The target is a phage tail protein from Actinomycetes, or possibly one domain of it.

Target sequence: MPILQPTTTTVASFAIVIDGHEIASFSDLGGIVSEIEPVAYLEGGGGGPIQLPGKVKPPQVVLRKGRTGGAELWAWHESARMGQMAVARRSCTLAMYDDRGNRVASYELEHAWPSKIEVSAVRSGPSEVLYDSVTLVCENLQRITV

Starting minibinder sequence: SNFERLKKLIREAANELKQNKLNESAKKLIFSVMKAFVKTLSKEEKEEIRKMVREAMKDPKARAFFKRFMKEL

Predicted structure:
């Protein structure tokens, strides 16, 4: 008996979108990390340590196997490297598409910037850039379905 | 170096302007970063950048953007 294949939630590609414009596309999502570092402290009266929410680490998104025309993504990274944070901190959407090109989900990233760009496939010509990975950090990350 | 980074950005921006791939938001970001790089350059490095910008201005699709940038050099 054939098993019916799930067909409604397959994600085939990912894009970084700013102001309705796709600035880079990727074939893999390496991960999304949102973390609160726990902090131990003692309550008065001699009770043992308790764990409370401490430092909130910036959320991170890792995207792999990227393709782009390059200039906007590089400029975005360089703006952060040079400390131009008013320009570097941008709202963007991580859009997720099925194999037919339909958007099936997205994450809204607030005040995002690319903290890391890894390039290893510049081999066939000086104008061709392929990204192994791009890491975005942001101040807030929110999934949007529907 | 900032000089080499600026040269790379100019080449990539020129190519993408030729292909009409940059919206106004992207152009504004790229221009801002290019201006910041210029502030870190020597007089000699700026002259090399002027040569690159003049070459980029030969393409009509890139001309207006780089003509504005020339004023920052």

All structures and outcomes below come from computation, and no affinity has been measured.

Our model suggests that mutating the binder's Glu12 to Leu enhances recognition of the target. In the binder's first helix, the glutamate only grazes the target's Gly70, Ala71 and Trp74, whereas leucine settles against them, and the binder's Lys8 also reaches Trp74. This largely nonpolar patch probably suits a hydrocarbon side chain better than a carboxylate, which is costly to remove from water. The mutant becomes the baseline, the best design so far and the parent of the next mutant.

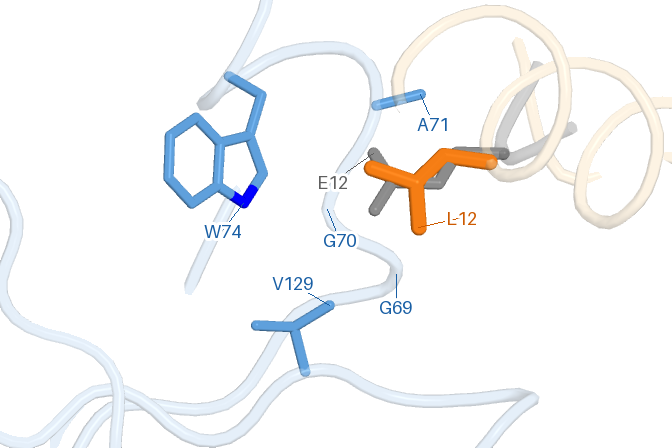
Glu12 to Leu beside the target's Gly70, Ala71 and Trp74, with the old side chain gray, the new one orange and target residues blue. Each close-up shows one of several predicted models, with close polar atoms joined by dashes; the text counts only contacts that most of the models share.

The Phe37 to Met form of the binder is predicted to grip the target more tightly. Both side chains extend from the second helix to the target's Glu78 and Met82, so the contacts do not explain the gain. A flexible, still nonpolar methionine may fit this surface more easily than a rigid ring. Met37 joins Leu12 in the baseline.

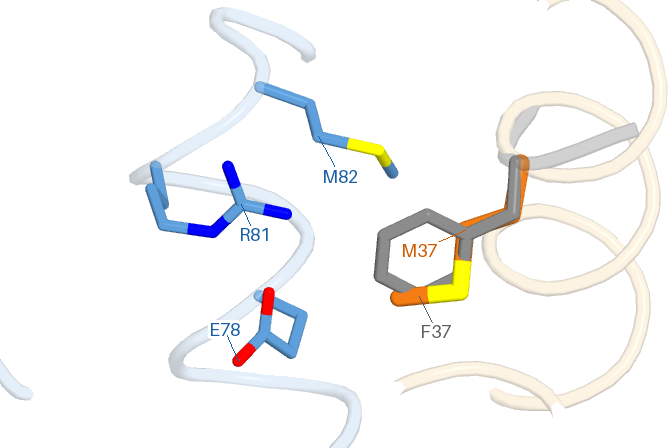
Phe37 to Met near the target's Glu78, Arg81 and Met82.

Once Leu29 to Tyr is made in the binder's second helix, the modelled interaction is strengthened. Leucine rests against the target's Ala75 and Trp76. Tyrosine keeps these contacts, extends to Val87 and Arg90, and hydrogen-bonds to Ser79 and the backbone of Val87. The site seems to reward a broad ring tipped with a polar group, although contacts also shift elsewhere, with the first helix reaching the target's loop at Pro126 and Ser127. Tyr29 is carried forward.

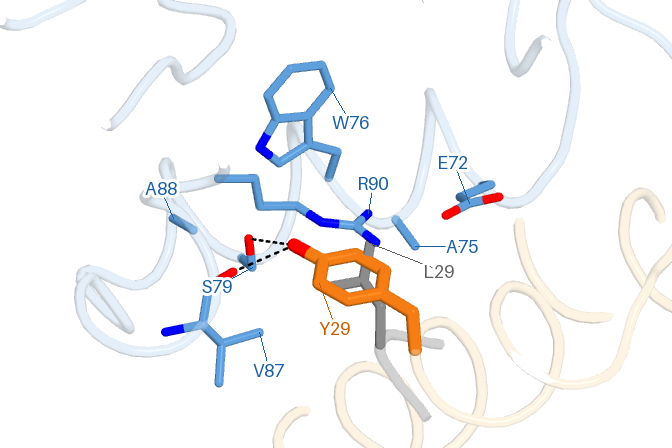
Leu29 to Tyr among the target's Ala75, Trp76, Ser79, Val87 and Arg90.

Ile30 to Leu, in the binder's second helix, appears inconsequential for predicted binding. Isoleucine touches the target's Ala71 and Glu72, while leucine keeps only Ala71. The two isomers are similar in size and hydrophobicity, which may matter more here than their branching. The baseline retains Ile30.

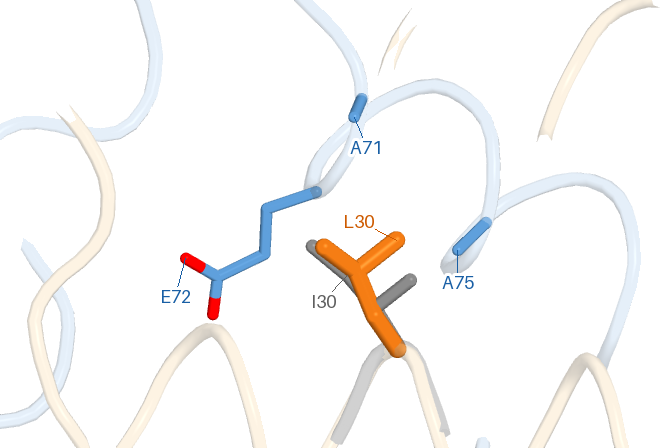
Ile30 to Leu beside the target's Ala71, Glu72 and Ala75.

For Leu9 to Phe in the binder's first helix, the prediction is likely worse binding. Leucine lies against the target's Ala71, Trp74 and Ala75. The ring gives up Ala71 and reaches Glu78, which in turn loses its packing with the binder's Arg5. Phenylalanine may be too bulky to sit here without disturbing its neighbors, and Leu9 stays.

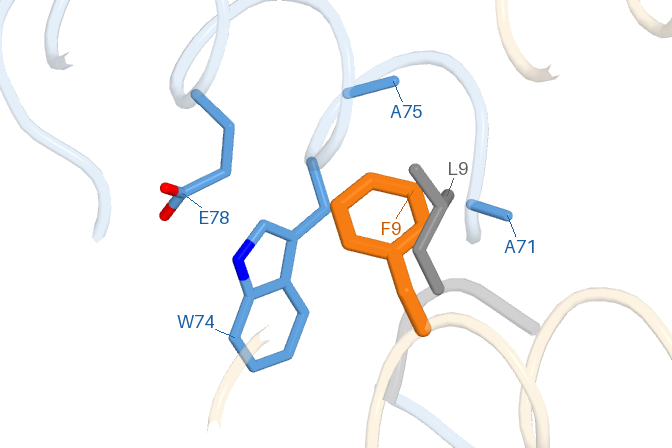
Leu9 to Phe against the target's Ala71, Trp74, Ala75 and Glu78.

Our model suggests that Val33 to Leu, in the binder's second helix, hinders recognition of the target. Valine meets the target's Ala75, and leucine adds Glu78 and Ser79. However, the binder's Leu9 loses the target's Ala71, and Met37 loses Glu78. The longer side chain may prop the surfaces apart, gaining contacts at the expense of others. Val33 is kept.

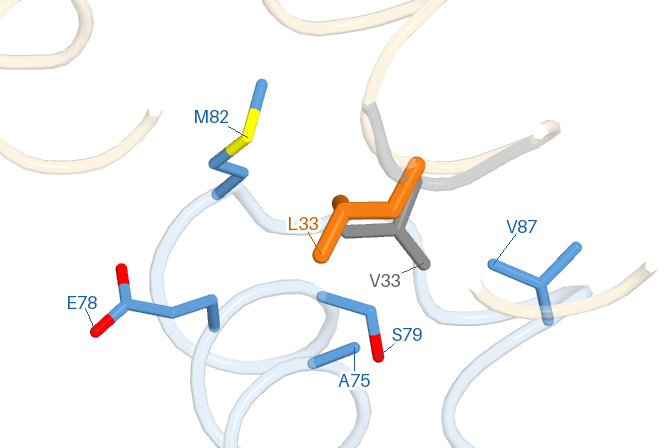
Val33 to Leu near the target's Ala75, Glu78 and Ser79.

The Ile30 to Lys form of the binder is expected to grip the target far less tightly. Isoleucine covers the target's Ala71 and Glu72, but the mutant cannot be placed reliably, so its contacts are unknown. Since leucine is tolerated, the likely difficulty is a charge where nonpolar packing is needed, even with a glutamate nearby. The mutation is dropped.

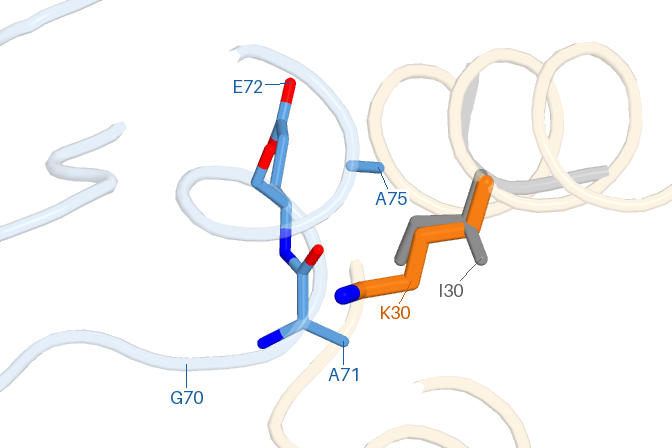
Ile30 to Lys, overlaid on the baseline pose, near the target's Ala71 and Glu72.

Once the binder's Tyr29 is changed to His, the predicted interaction is severely undermined. Histidine still touches the target's Trp76, Val87 and Arg90, and it hydrogen-bonds to Arg90. It loses the contact with Ala75 and tyrosine's bonds to Ser79 and the Val87 backbone. A ring alone is evidently insufficient, perhaps because this one is too short and polar to span the site. Tyr29 remains.

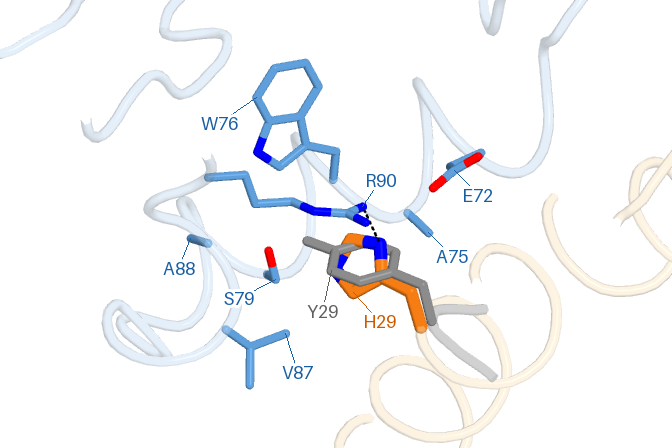
Tyr29 to His among the target's Ala75, Trp76, Ser79, Val87 and Arg90.

Met37 to Gln in the binder appears strongly detrimental to predicted binding. Glutamine keeps the target's Met82 and hydrogen-bonds to Gln84, but lets go of Glu78. The first helix's contacts also change, with Lys8 leaving the target's Trp74 and Leu9 leaving Ala71. Glutamine resembles methionine in length and flexibility, so nonpolar character probably matters here too. The baseline keeps Met37.

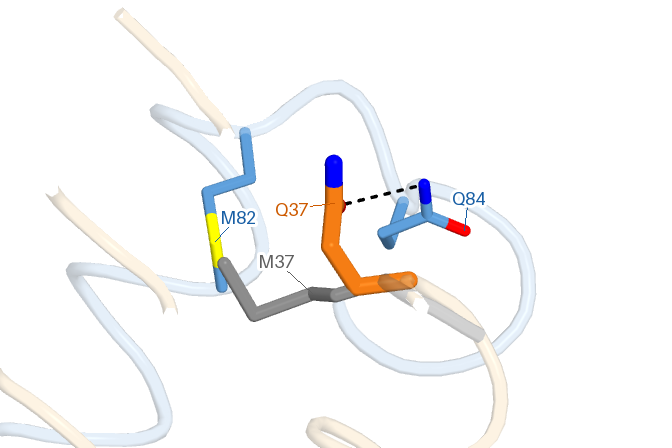
Met37 to Gln near the target's Met82 and Gln84, with the old binder overlaid on the new pose.

In short, the binder's Leu12 to Ser is predicted to worsen binding. In the current baseline, leucine bridges the target's Ala71 and Trp74 and the loop residues Ser127, Glu128 and Val129. Serine touches only Ala71, hydrogen-bonding to its backbone. That bond seemingly cannot repay the lost packing, and Leu12 is retained.

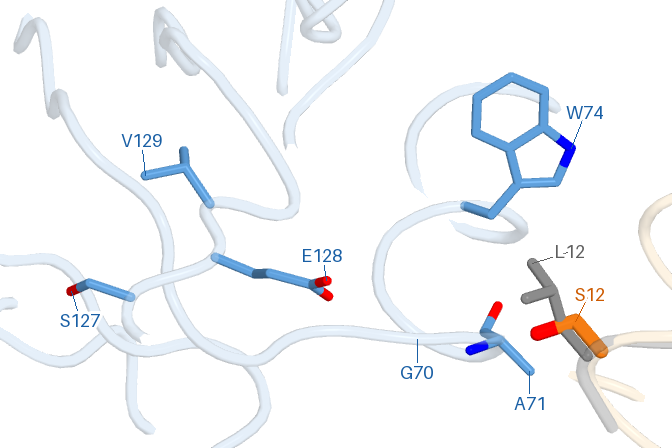
Leu12 to Ser among the target's Ala71, Trp74, Ser127, Glu128 and Val129.

Our model suggests that Ala26 to Arg, in the binder's second helix, has no appreciable effect on recognition. Alanine hardly reaches the target's His21 and Glu72, whereas arginine lies against Glu72 and forms a salt bridge with it. The pairing may earn only enough to offset the cost of desolvating and ordering a long side chain. The baseline is unchanged.

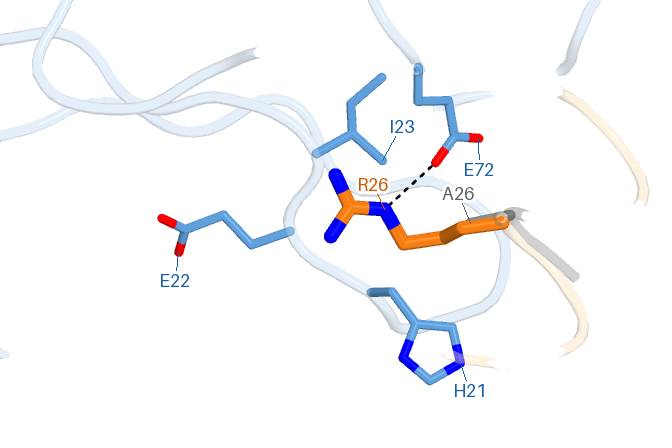
Ala26 to Arg near the target's His21 and Glu72.

The Glu16 to Leu form of the binder is predicted to hold the target much more weakly. From the first helix, the glutamate touches the target's Gly70 and hydrogen-bonds to the backbone of Ala71, at the start of a target helix. Exposed backbone amides at such sites suit a carboxylate, and leucine cannot satisfy them. This remains an inference, because the mutant yields no trustworthy complex. Glu16 stays.

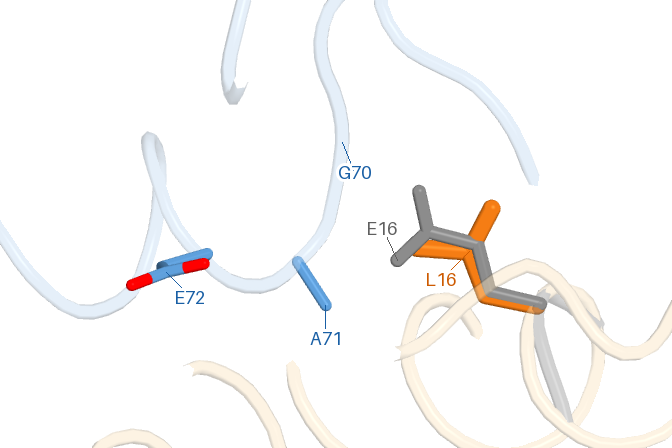
Glu16 to Leu, overlaid on the baseline pose, beside the target's Gly70 and Ala71.

Once Leu9 to Lys is made in the binder, the computed interaction is greatly weakened. The mutant's position on the target is uncertain, so no new contacts can be described. Lysine would presumably bury a charge against the target's Ala71, Trp74 and Ala75, where leucine sits. Together with the phenylalanine result, this suggests that both size and hydrophobicity matter, and Leu9 is kept.

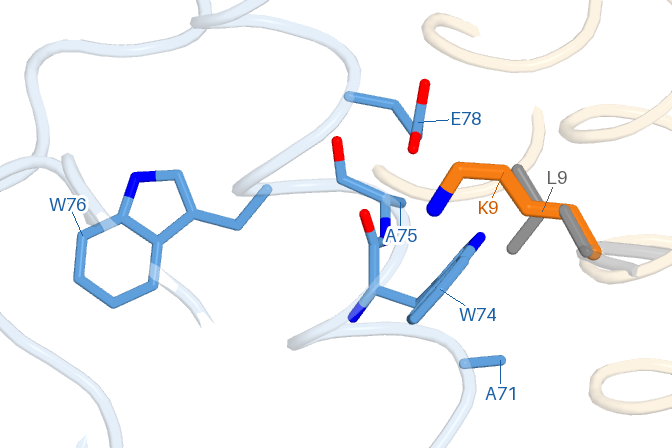
Leu9 to Lys, overlaid on the baseline pose, against the target's Ala71, Trp74 and Ala75.

Leu12 to Phe in the binder appears highly detrimental to modelled binding. The ring keeps the target's Ala71 and Trp74 but loses leucine's contacts with Ser127, Glu128 and Val129, and the binder's Arg11 parts from Pro126. Although nonpolar, phenylalanine may be the wrong shape to fit between the target's helix and loop. The mutant is set aside.

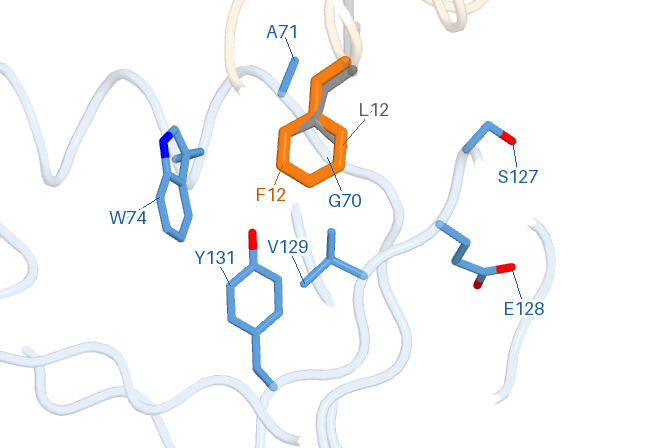
Leu12 to Phe among the target's Ala71, Trp74, Ser127, Glu128 and Val129.

For the binder's Leu12 to His, the prediction is likely much worse binding. Histidine touches the target's Ala71 and Val129 but loses Trp74, Ser127 and Glu128, and the binder's Arg11 again leaves Pro126. Both rings fare worse than the small, polar serine, suggesting that an ill-fitting shape costs more here than an unfilled space. Leu12 remains in the baseline.

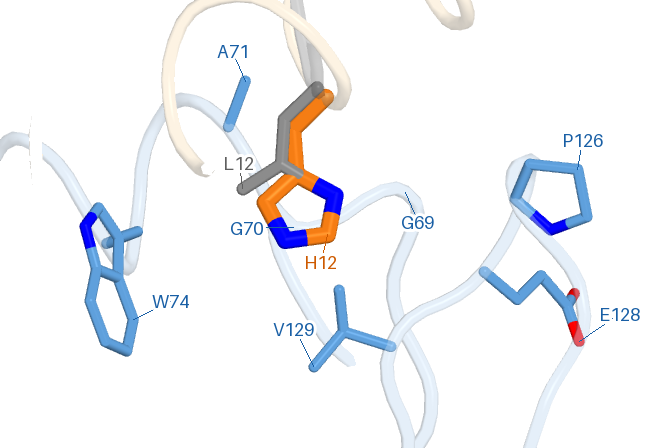
Leu12 to His near the target's Ala71, Trp74, Glu128 and Val129.

Our model suggests that the binder's Tyr29 to Ile greatly hinders recognition. Isoleucine touches the target's Trp76, Ser79, Val87 and Arg90, but loses Ala75 and cannot make tyrosine's hydrogen bonds. The first helix also sheds contacts, including that of Leu9 with the target's Trp74. Nonpolar bulk without the polar tip seems inadequate, as it did with the original leucine, and Tyr29 stays.

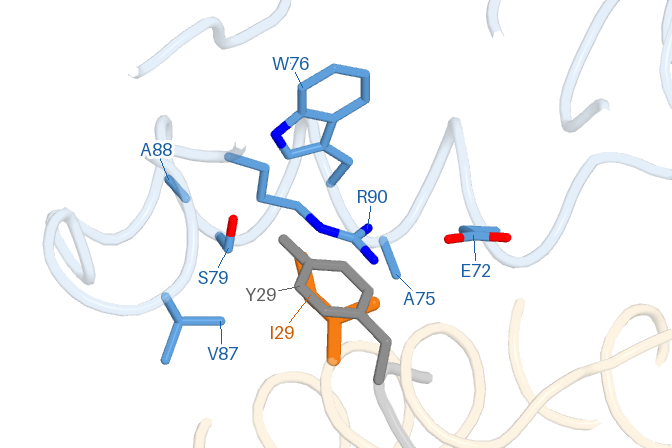
Tyr29 to Ile among the target's Ala75, Trp76, Ser79, Val87 and Arg90.

The Tyr29 to Gln form of the binder is predicted to grip the target less tightly. Glutamine retains the target's Ala75, Trp76 and Arg90, reproduces the hydrogen bonds to Ser79 and the Val87 backbone, and adds one to Arg90, but no longer packs against Val87. The preserved bonds may explain why it suffers less than histidine or isoleucine, while the remaining deficit suggests that tyrosine's ring also contributes. The baseline keeps Tyr29.

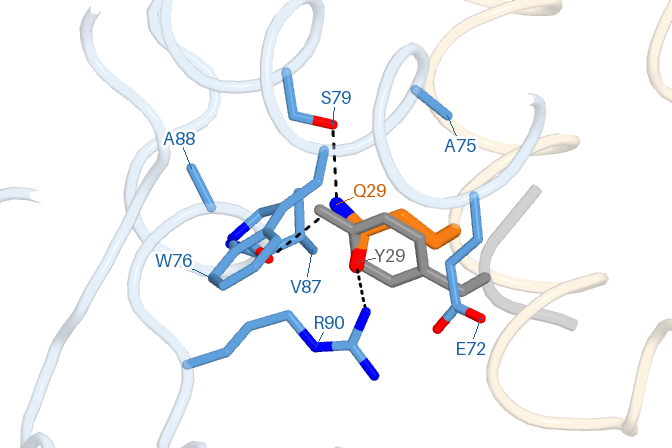
Tyr29 to Gln among the target's Ala75, Trp76, Ser79, Val87 and Arg90.

The best design overall combines Glu12 to Leu, Phe37 to Met and Leu29 to Tyr. It is predicted to bind far better than the starting design, and its interface is modelled with confidence.

Final sequence: SNFERLKKLIRLAANELKQNKLNESAKKYIFSVMKAMVKTLSKEEKEEIRKMVREAMKDPKARAFFKRFMKEL

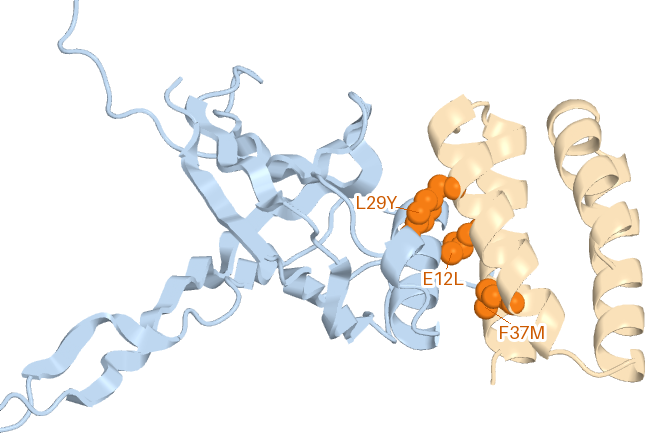
The final complex, with the target pale blue, the binder pale orange and the side chains that differ from the start shown as orange spheres.

The predictions favor a binder that covers the target's helix from Ala71 to Met82 with closely fitted nonpolar side chains. Leucine suits binder position 9, against the target's Ala71, Trp74 and Ala75, and position 12, where it also reaches the loop from Ser127 to Val129. Position 30 accepts isoleucine or leucine, position 33 prefers valine to the larger leucine, and position 37 does best with methionine against the target's Met82.

The favored polar contacts involve the target's backbone. Glutamate at binder position 16 bonds to that of Ala71, and tyrosine at position 29 bonds to that of Val87 and to Ser79 while lying against Trp76. The predictions argue against replacing either with a purely nonpolar residue. They also disfavor lysine at binder positions 9 and 30, rings at 9 and 12, and polar side chains at 12 and 37. An added hydrogen bond or salt bridge is not enough in itself, and the best predicted binding comes when each side chain fits without costing its neighbors their contacts.